The target is ferrous iron transport protein A from Actinomycetes.

Target sequence: MRQDWPAGALAAGSRVVVVRDPGWDGPWRNEFLGTIDAMGAPEPVEHRHARAGELAYWVTFDEPQYDGDGDGPYRKAWIWDRYLRPSP

Starting nanobody, numbered sequentially along the chain: QVQLVESGGGLVQAGDSLRLSCAASGRTLNIYRMGWFRQALGKEREFVAVINWTTGKTYYTDSVKGRFTISRDNAKNTVYLQMNSLKPEDTAVYYCARADGPIGPYYSDSDIYNYWGQGTQVTVSS

In silico complex, binder last:
């Protein structure tokens, strides 16, 4: 299957910080570093809280992480653009 | 396009068992949680059970603990609800729910779920 990478999306291999949403207090226990993974192209989020055109990305984590309910460890996840910031 | 298709509902007697199934189609690599809510006539939809797709961790509402078991088949992208020792108060329409990626708080909050099935009726007679 071909992967169609959207124009303007963060590129595979980009370094990111996974952050907490100030309005929604989650979804992870911590903020942490990761890398945009090429395992799947980013795709639009279908959810009433998503911004118009908001993408979600596969992100591989530098360290194992736990979600707000304590489930884990996760080493990668599907993460909405709102939770991602570029890493210096 | 993501779709959820429930099956397995029906009319049974108190003490009987039923097994519900819900198959997910469309993109499936990003499933975070799948589970079940139910709505009895005249009542609000309530959480029943959920399984975390990555970890296999399960959560249940108190009234079904020990009687219901949620499980999954990753190859079929299907979640199951084994309902044992059914009671008349379990009578409801059962809805499959799917959340993609971790979002928001609490697994029992219906607002975190992206997709819902059309529901399957379970009726337990005394």

All structures and effects described here come from computational prediction, and none has been measured.

The first trial, L29F+G101V, is predicted to destabilize the complex severely. The binder's Leu29 (CDR1) and Gly101 (CDR3) only graze the target's Trp58 and Trp78, respectively, and the variant cannot be placed reliably on the target. Both edits add bulk and valine restricts the backbone, so the loops may be distorted. The starting sequence remains the working design.

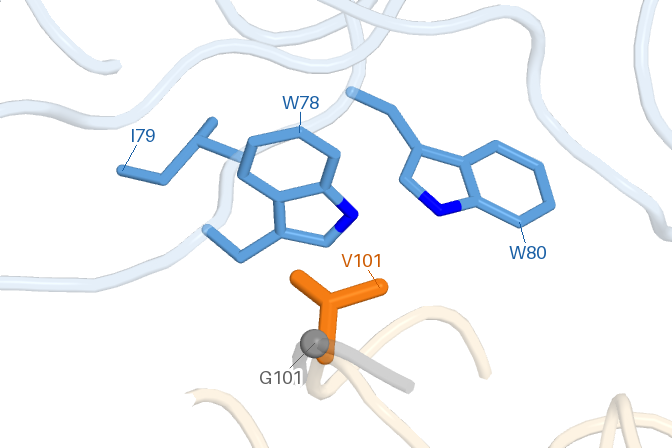
G101V near target Trp78, Ile79 and Trp80, with the old side chain gray, the new one orange and target residues blue. In every panel, a dashed line is a polar contact in that particular model; only those that persist from model to model count as bonds in the text.

With L29F+N52H+P102N, predicted affinity is far lower. In CDR2, Asn52 hydrogen-bonds to the target's Asp71 and Tyr74, while in CDR3, Pro102 rests against its Pro27 and Trp28. The variant has no dependable binding mode. Giving up proline's ring-against-ring contact could matter, but the edits cannot be judged separately, and none is kept.

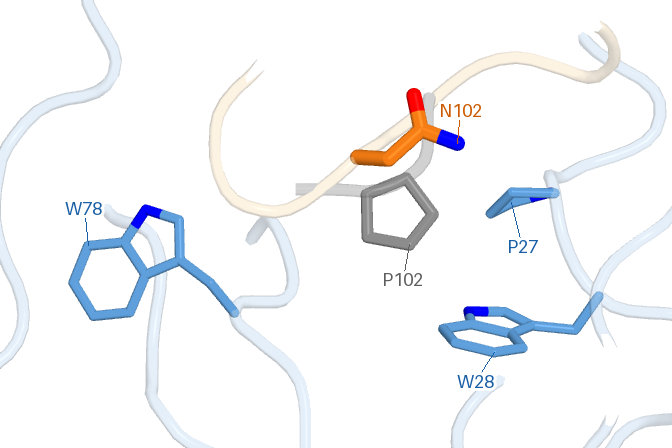
P102N with target Pro27, Trp28 and Trp78.

Y32R+T54S+N114P is predicted to be very damaging. The binder's Tyr32 hydrogen-bonds to target Asp67 and, like Thr54, lies against target Tyr74. Across the site, Asn114 of CDR3 bonds to the backbone of target Glu46 and touches His47. The new pose is uncertain, but the edits remove an aromatic ring, a methyl group and a hydrogen-bonding amide, plausibly loosening both sides. They are discarded.

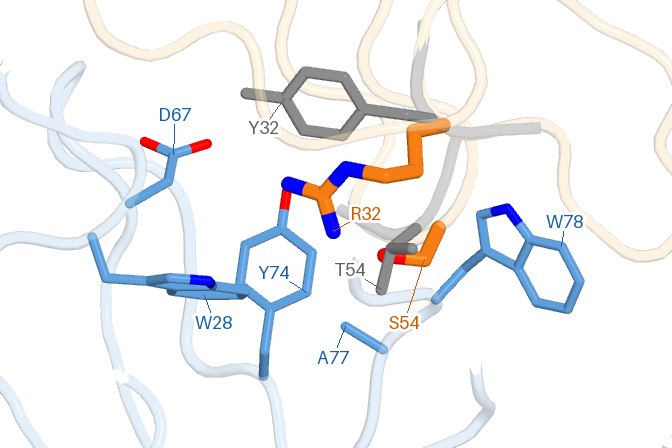
Y32R and T54S, laid onto the earlier pose, near target Trp28, Asp67, Tyr74 and Trp78.

N30K+Y115D is predicted to stabilize the complex and gives a new working design. Lys30 in CDR1 keeps asparagine's contacts with target Trp58 and Trp78 and adds a salt bridge to Glu43. Lysine suits this spot, since its hydrocarbon stem can lie along aromatic rings while its charged tip reaches the acid. Asp115 in CDR3 gives up tyrosine's hydrogen bond and contact with target Glu46.

The neighbors also adjust. The binder's Arg27 loses its bridge to target Glu43, and Thr28 gains a hydrogen bond there. Its Asp100 settles against target Trp78 and bonds to Trp80, while its Tyr107 and Asp111 lose bonds to target Asp69 and His49. Lysine offers the more obvious explanation for the gain, though it is not tested alone.

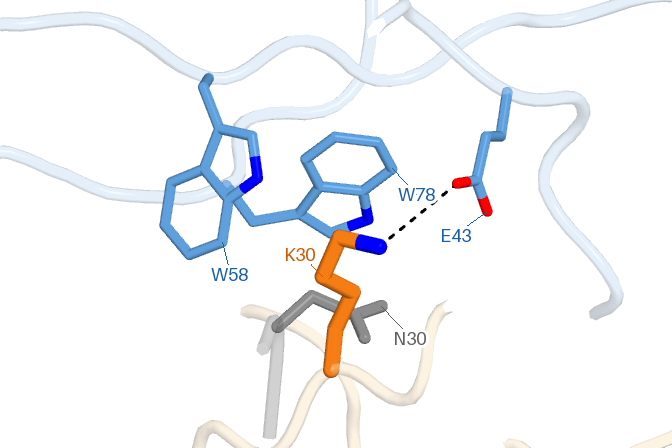
N30K with target Glu43, Trp58 and Trp78.

For Y106R+I112A, both in CDR3, predicted affinity is higher, and the pair is carried forward. Position 106 has no persistent target contact before or after, and position 112 only brushes target His47, so direct contacts do not explain the result. Elsewhere, the binder's Asp100 gains a hydrogen bond to target Trp78 and Asp111 recovers its bond to His49. The salt bridge from binder Arg33 to target Asp71 lapses, as do the Asn52 bond to Tyr74 and the Asn114 contact with His47.

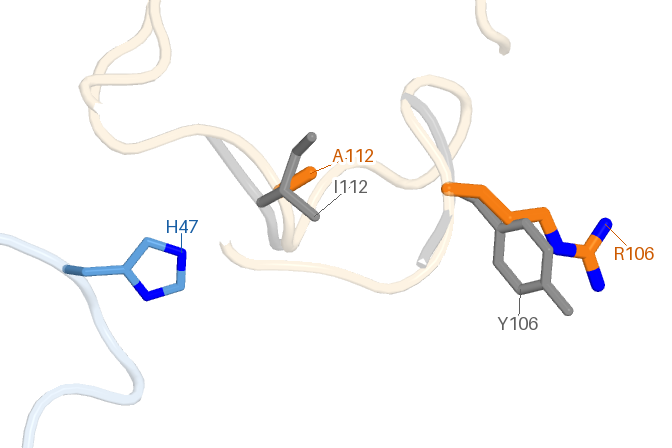
I112A and Y106R, with target His47.

K30N+D100V+I103L is predicted to diminish binding sharply and is set aside. Returning binder position 30 to asparagine forfeits target Glu43 and Trp78, leaving only Trp58. In CDR3, Val100 still touches target Trp78 but cannot accept the hydrogen bonds that aspartate takes from Trp78 and Trp80. Leu103 meets target Trp80 as isoleucine does, so the lost polar contacts are the likelier cause.

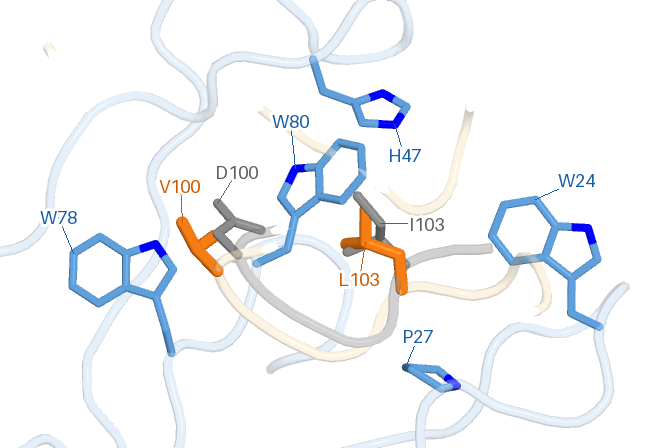
I103L and D100V among target Trp24, Pro27, His47, Trp78 and Trp80.

The predicted effect of T55V+K57I+P102S is strongly negative. Val55 in CDR2 lacks threonine's hydroxyl and loses the hydrogen bond to target Asp71, keeping only Gly72. Ile57 still touches that aspartate but offers it no positive charge. Ser102 leaves target Pro27 and Trp28 for Trp78, Ile79 and Trp80, forming a backbone hydrogen bond with the last. This rearrangement apparently fails to repay the losses, and the working design stands.

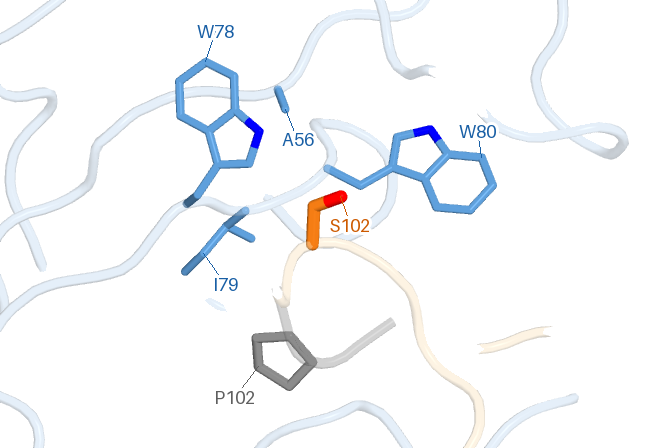
P102S, with the old binder laid onto the new pose, near target Ala56, Trp78, Ile79 and Trp80.

D100K+I103L+G104R, all in CDR3, is predicted to destabilize the complex greatly and is dropped. Lys100 trades aspartate's bonds to the target tryptophans for a salt bridge with Glu43, while the binder's Lys30 loses both that glutamate and Trp78. The new lysine thus seems to displace an existing partner. Leu103 adds contact with target His47, and Arg104 lies against Trp24 and Asp25, without rescuing the variant.

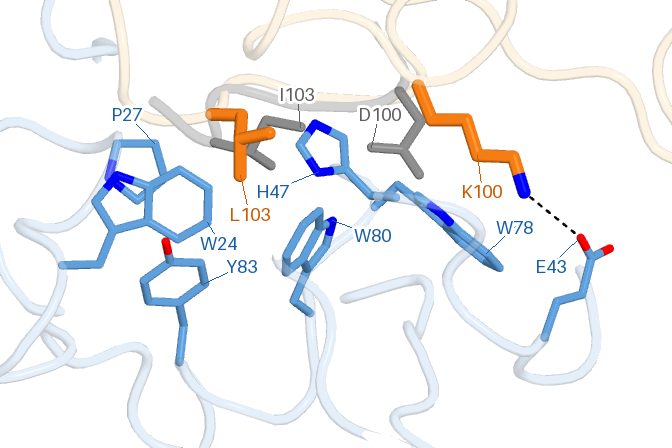
I103L and D100K, with target residues including Glu43, His47, Trp78 and Trp80.

With K30S+D100V+D115Y, predicted affinity is much lower. Ser30 still touches target Trp58 and Trp78 but is short and uncharged, and the Glu43 bridge disappears. Val100 again lacks the bonds to the tryptophans. Restoring Tyr115 removes a negative charge near target Glu46 and regains contact with it, which looks helpful but evidently does not offset the rest. The edits are not retained.

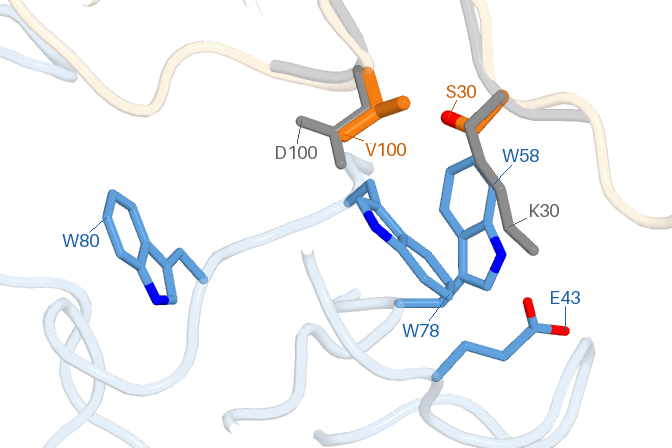
K30S and D100V with target Glu43, Trp58, Trp78 and Trp80.

R33H+D100Q+D111S is predicted to be highly damaging and is rejected. In the working design, Arg33 of CDR1 bridges target Asp67 and Asp69. Asp111 of CDR3 forms a salt bridge with target Arg48, a hydrogen bond with His49 and a backbone bond with His47. Replacing these two and Asp100 strips charges from separate parts of the interface, which may be why no credible pose emerges.

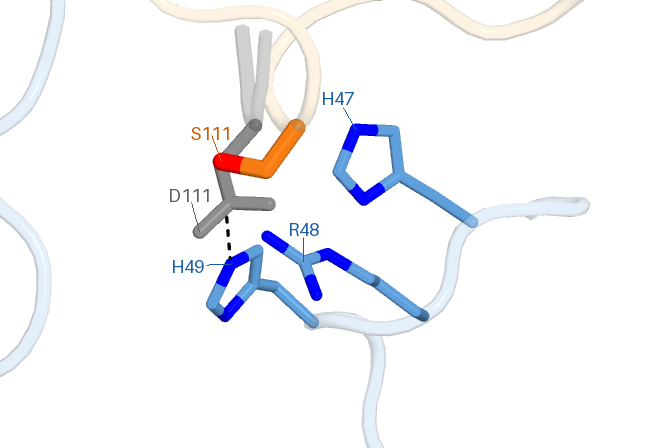
D111S beside target His47, Arg48 and His49.

Y32M+Y107F is predicted to diminish binding substantially and is not adopted. Met32 preserves contact with target Tyr74 but has no hydroxyl for Asp67. Phe107 in CDR3 sits more closely against target Asp69 than tyrosine does, presenting a nonpolar ring to a charged group. Both edits remove a hydroxyl beside an acidic loop, and the lost bond at position 32 is the clearest suspect.

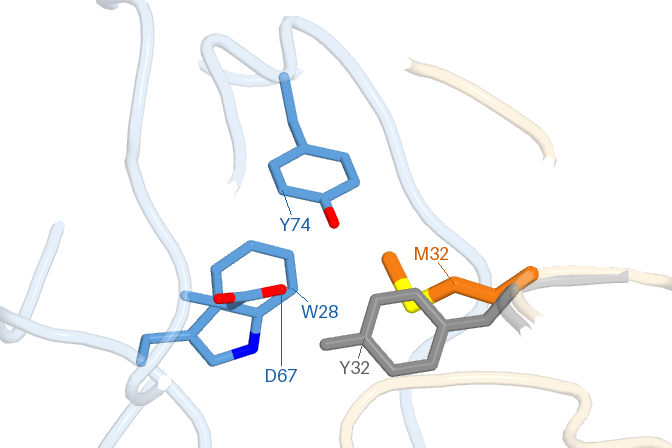
Y32M with target Trp28, Asp67 and Tyr74.

For D100V+P102L+Y107N, the predicted effect is large and negative. Leu102 keeps proline's partners, target Pro27 and Trp28, and also reaches Asp67, while Asn107 makes a backbone hydrogen bond to target Asp69. Against these additions, Val100 loses the tryptophan hydrogen bonds, and leucine lacks proline's rigidity. Broader contact does not appear to compensate, so the working design is unchanged.

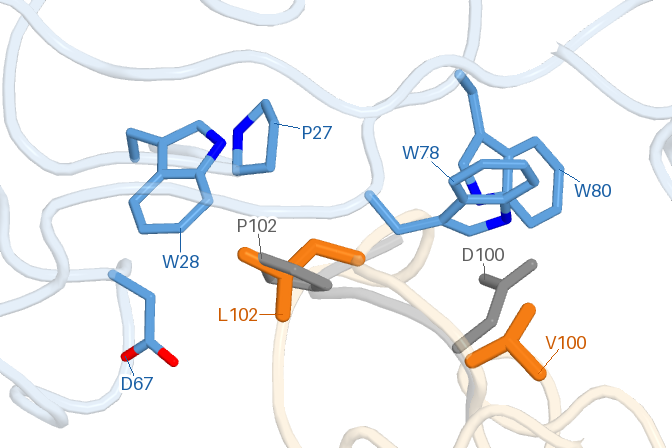
P102L and D100V near target Pro27, Trp28, Asp67, Trp78 and Trp80.

T58M+I103V+S110P is predicted to boost binding and becomes the working design. Binder positions 58 (CDR2) and 110 (CDR3) make no lasting target contact with either residue. Val103, although smaller than isoleucine, extends its contacts from target Trp80 to Trp24 and Tyr83, and the neighboring Gly104 gains a backbone hydrogen bond to Tyr83. The shorter side chain may let the loop sit deeper among the rings, though Pro110 could also help by stiffening it.

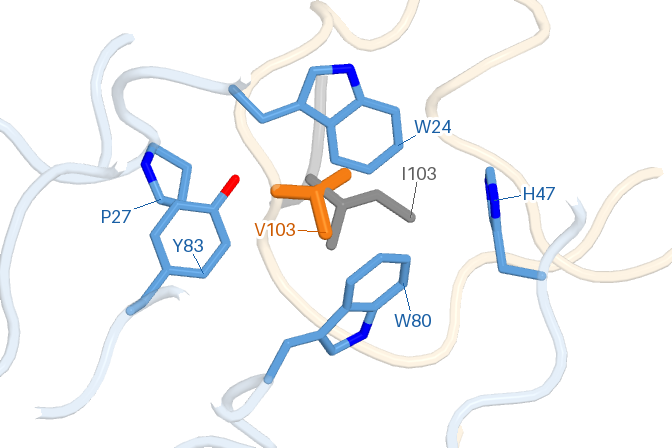
I103V among target Trp24, Pro27, His47, Trp80 and Tyr83.

R33N+N114L is predicted to destabilize the complex markedly, and neither edit is kept. Asparagine at binder position 33 has neither arginine's reach nor its charge for target Asp67 and Asp69. Leucine at 114 lacks the amide that bonds to the backbone of target Glu46. The variant's placement is unreliable, so these explanations rest on the old contacts alone.

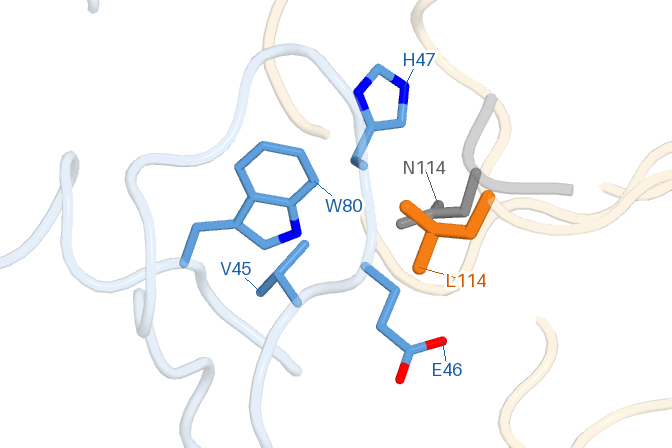
N114L with target Val45, Glu46, His47 and Trp80.

Predicted affinity is far lower for Y59F+D100G+P105A, which is discarded. Position 59 in CDR2 is marginal to the target's acidic loop with either ring, and Ala105 in CDR3 retains proline's contact with target Trp24. The main change is at Gly100, which loses the bond to target Trp80 and nearly all contact with Trp78. Added flexibility in CDR3 may compound that loss.

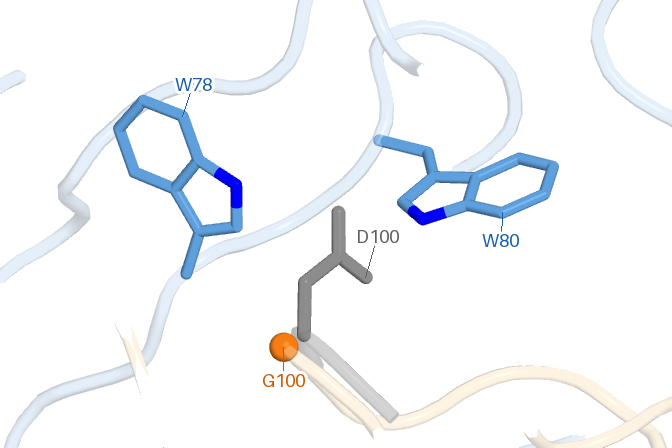
D100G beside target Trp78 and Trp80.

T28D+V103A+N114Y is predicted to be severely damaging and is not carried forward. Asp28 in CDR1 replaces a hydrogen bond to target Glu43 with a nearby like charge. Ala103 holds on to target Trp80 but no longer reaches Trp24 or Tyr83. Tyr114 keeps target His47 and exchanges the Glu46 backbone bond for one to Trp80, while the binder's Asp100 loses its own bond to that tryptophan, possibly through competition.

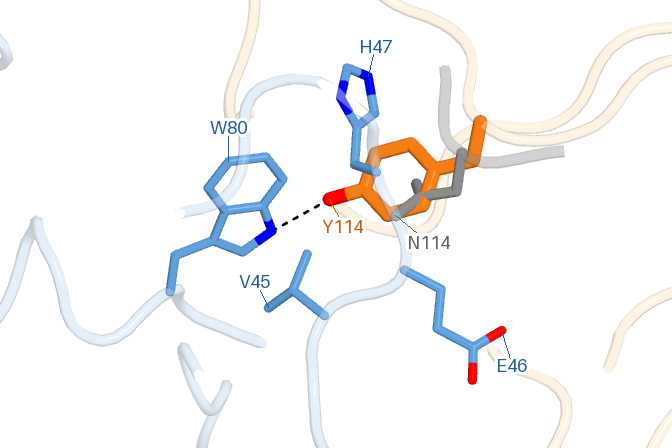
N114Y with target Val45, Glu46, His47 and Trp80.

D100S+V103T+N114Y is predicted to diminish binding greatly and is also dropped. Ser100 has little contact with target Trp78 and no bond to Trp80, which Tyr114 again engages at the expense of Glu46. Thr103 resembles valine in shape yet loses target Trp24 and Tyr83, and the Gly104 backbone bond goes too. This suggests that the aromatic cluster favors a nonpolar side chain as well as a particular size.

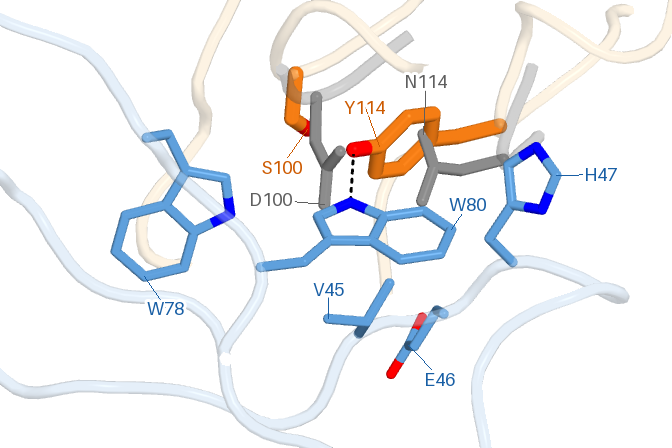
N114Y and D100S near target Glu46, His47, Trp78 and Trp80.

The predicted effect of R33I+P102H is strongly negative, leaving the working design in place. Isoleucine cannot reproduce arginine's bridges to target Asp67 and Asp69. Histidine puts a larger, polar ring where Pro102 nestles against target Pro27, Trp28 and Ala77. As with every variant lacking the binder's Arg33, no trustworthy pose is found, although that position is never changed alone.

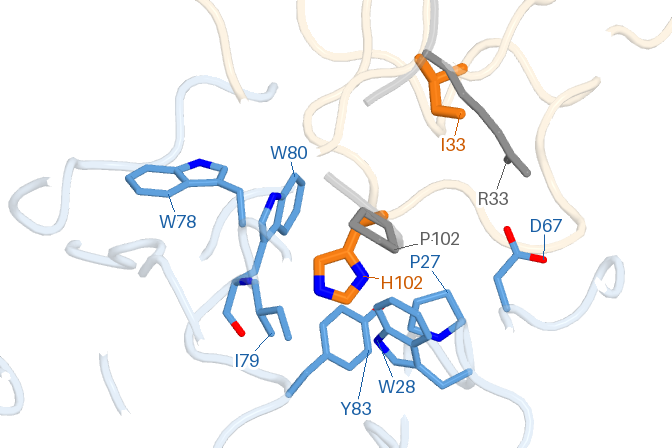
P102H and R33I, laid onto the earlier pose, with target residues including Pro27, Trp28 and Asp67.

The best design overall carries N30K+T58M+I103V+Y106R+S110P+I112A+Y115D. Its predicted affinity is far higher than that of the starting nanobody, and its interface is modelled with confidence. In this complex the binder's Arg106 also forms a salt bridge with target Asp69.

Final sequence: QVQLVESGGGLVQAGDSLRLSCAASGRTLKIYRMGWFRQALGKEREFVAVINWTTGKMYYTDSVKGRFTISRDNAKNTVYLQMNSLKPEDTAVYYCARADGPVGPRYSDPDAYNDWGQGTQVTVSS

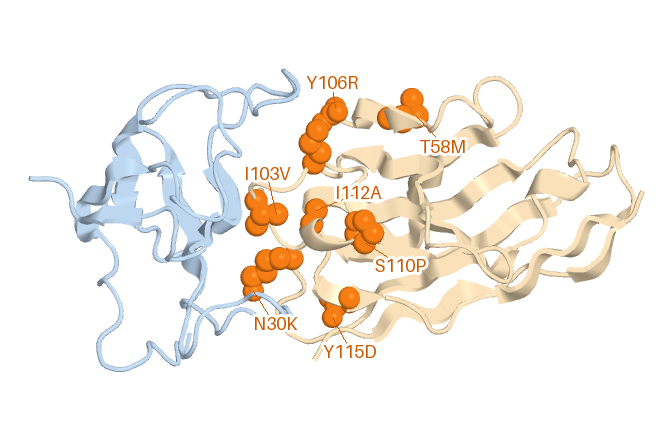
The whole final complex, with the target pale blue, the binder pale orange and side chains that differ from the start as orange spheres.

The predictions favor a binder that pairs charges at the edges of the site and fits compact side chains among the target's aromatic rings. Because edits come in groups, each preference is an inference. The target's acidic loop at Asp67, Asp69 and Asp71 is best met by positive charge and hydrogen-bond donors, supplied by the binder's Arg33, Arg106, Tyr32, Asn52 and Thr55. Target Glu43 suits a lysine at binder position 30, which also lies along Trp58 and Trp78, and a neutral donor at 28. The target stretch from Glu46 to His49 favors an acid at binder position 111 and a small amide at 114.

Among the rings, the predictions favor Asp100 against target Trp78 and Trp80, Pro102 against Pro27 and Trp28, and Val103 between Trp24, Trp80 and Tyr83, followed by glycine. They argue against replacing the binder's Arg33, Asp100 or Pro102, making position 103 polar or smaller than valine, removing hydroxyls that bond to the acidic loop, and placing an acid beside target Glu43. A new contact that takes a partner from another binder residue is unlikely to raise predicted affinity.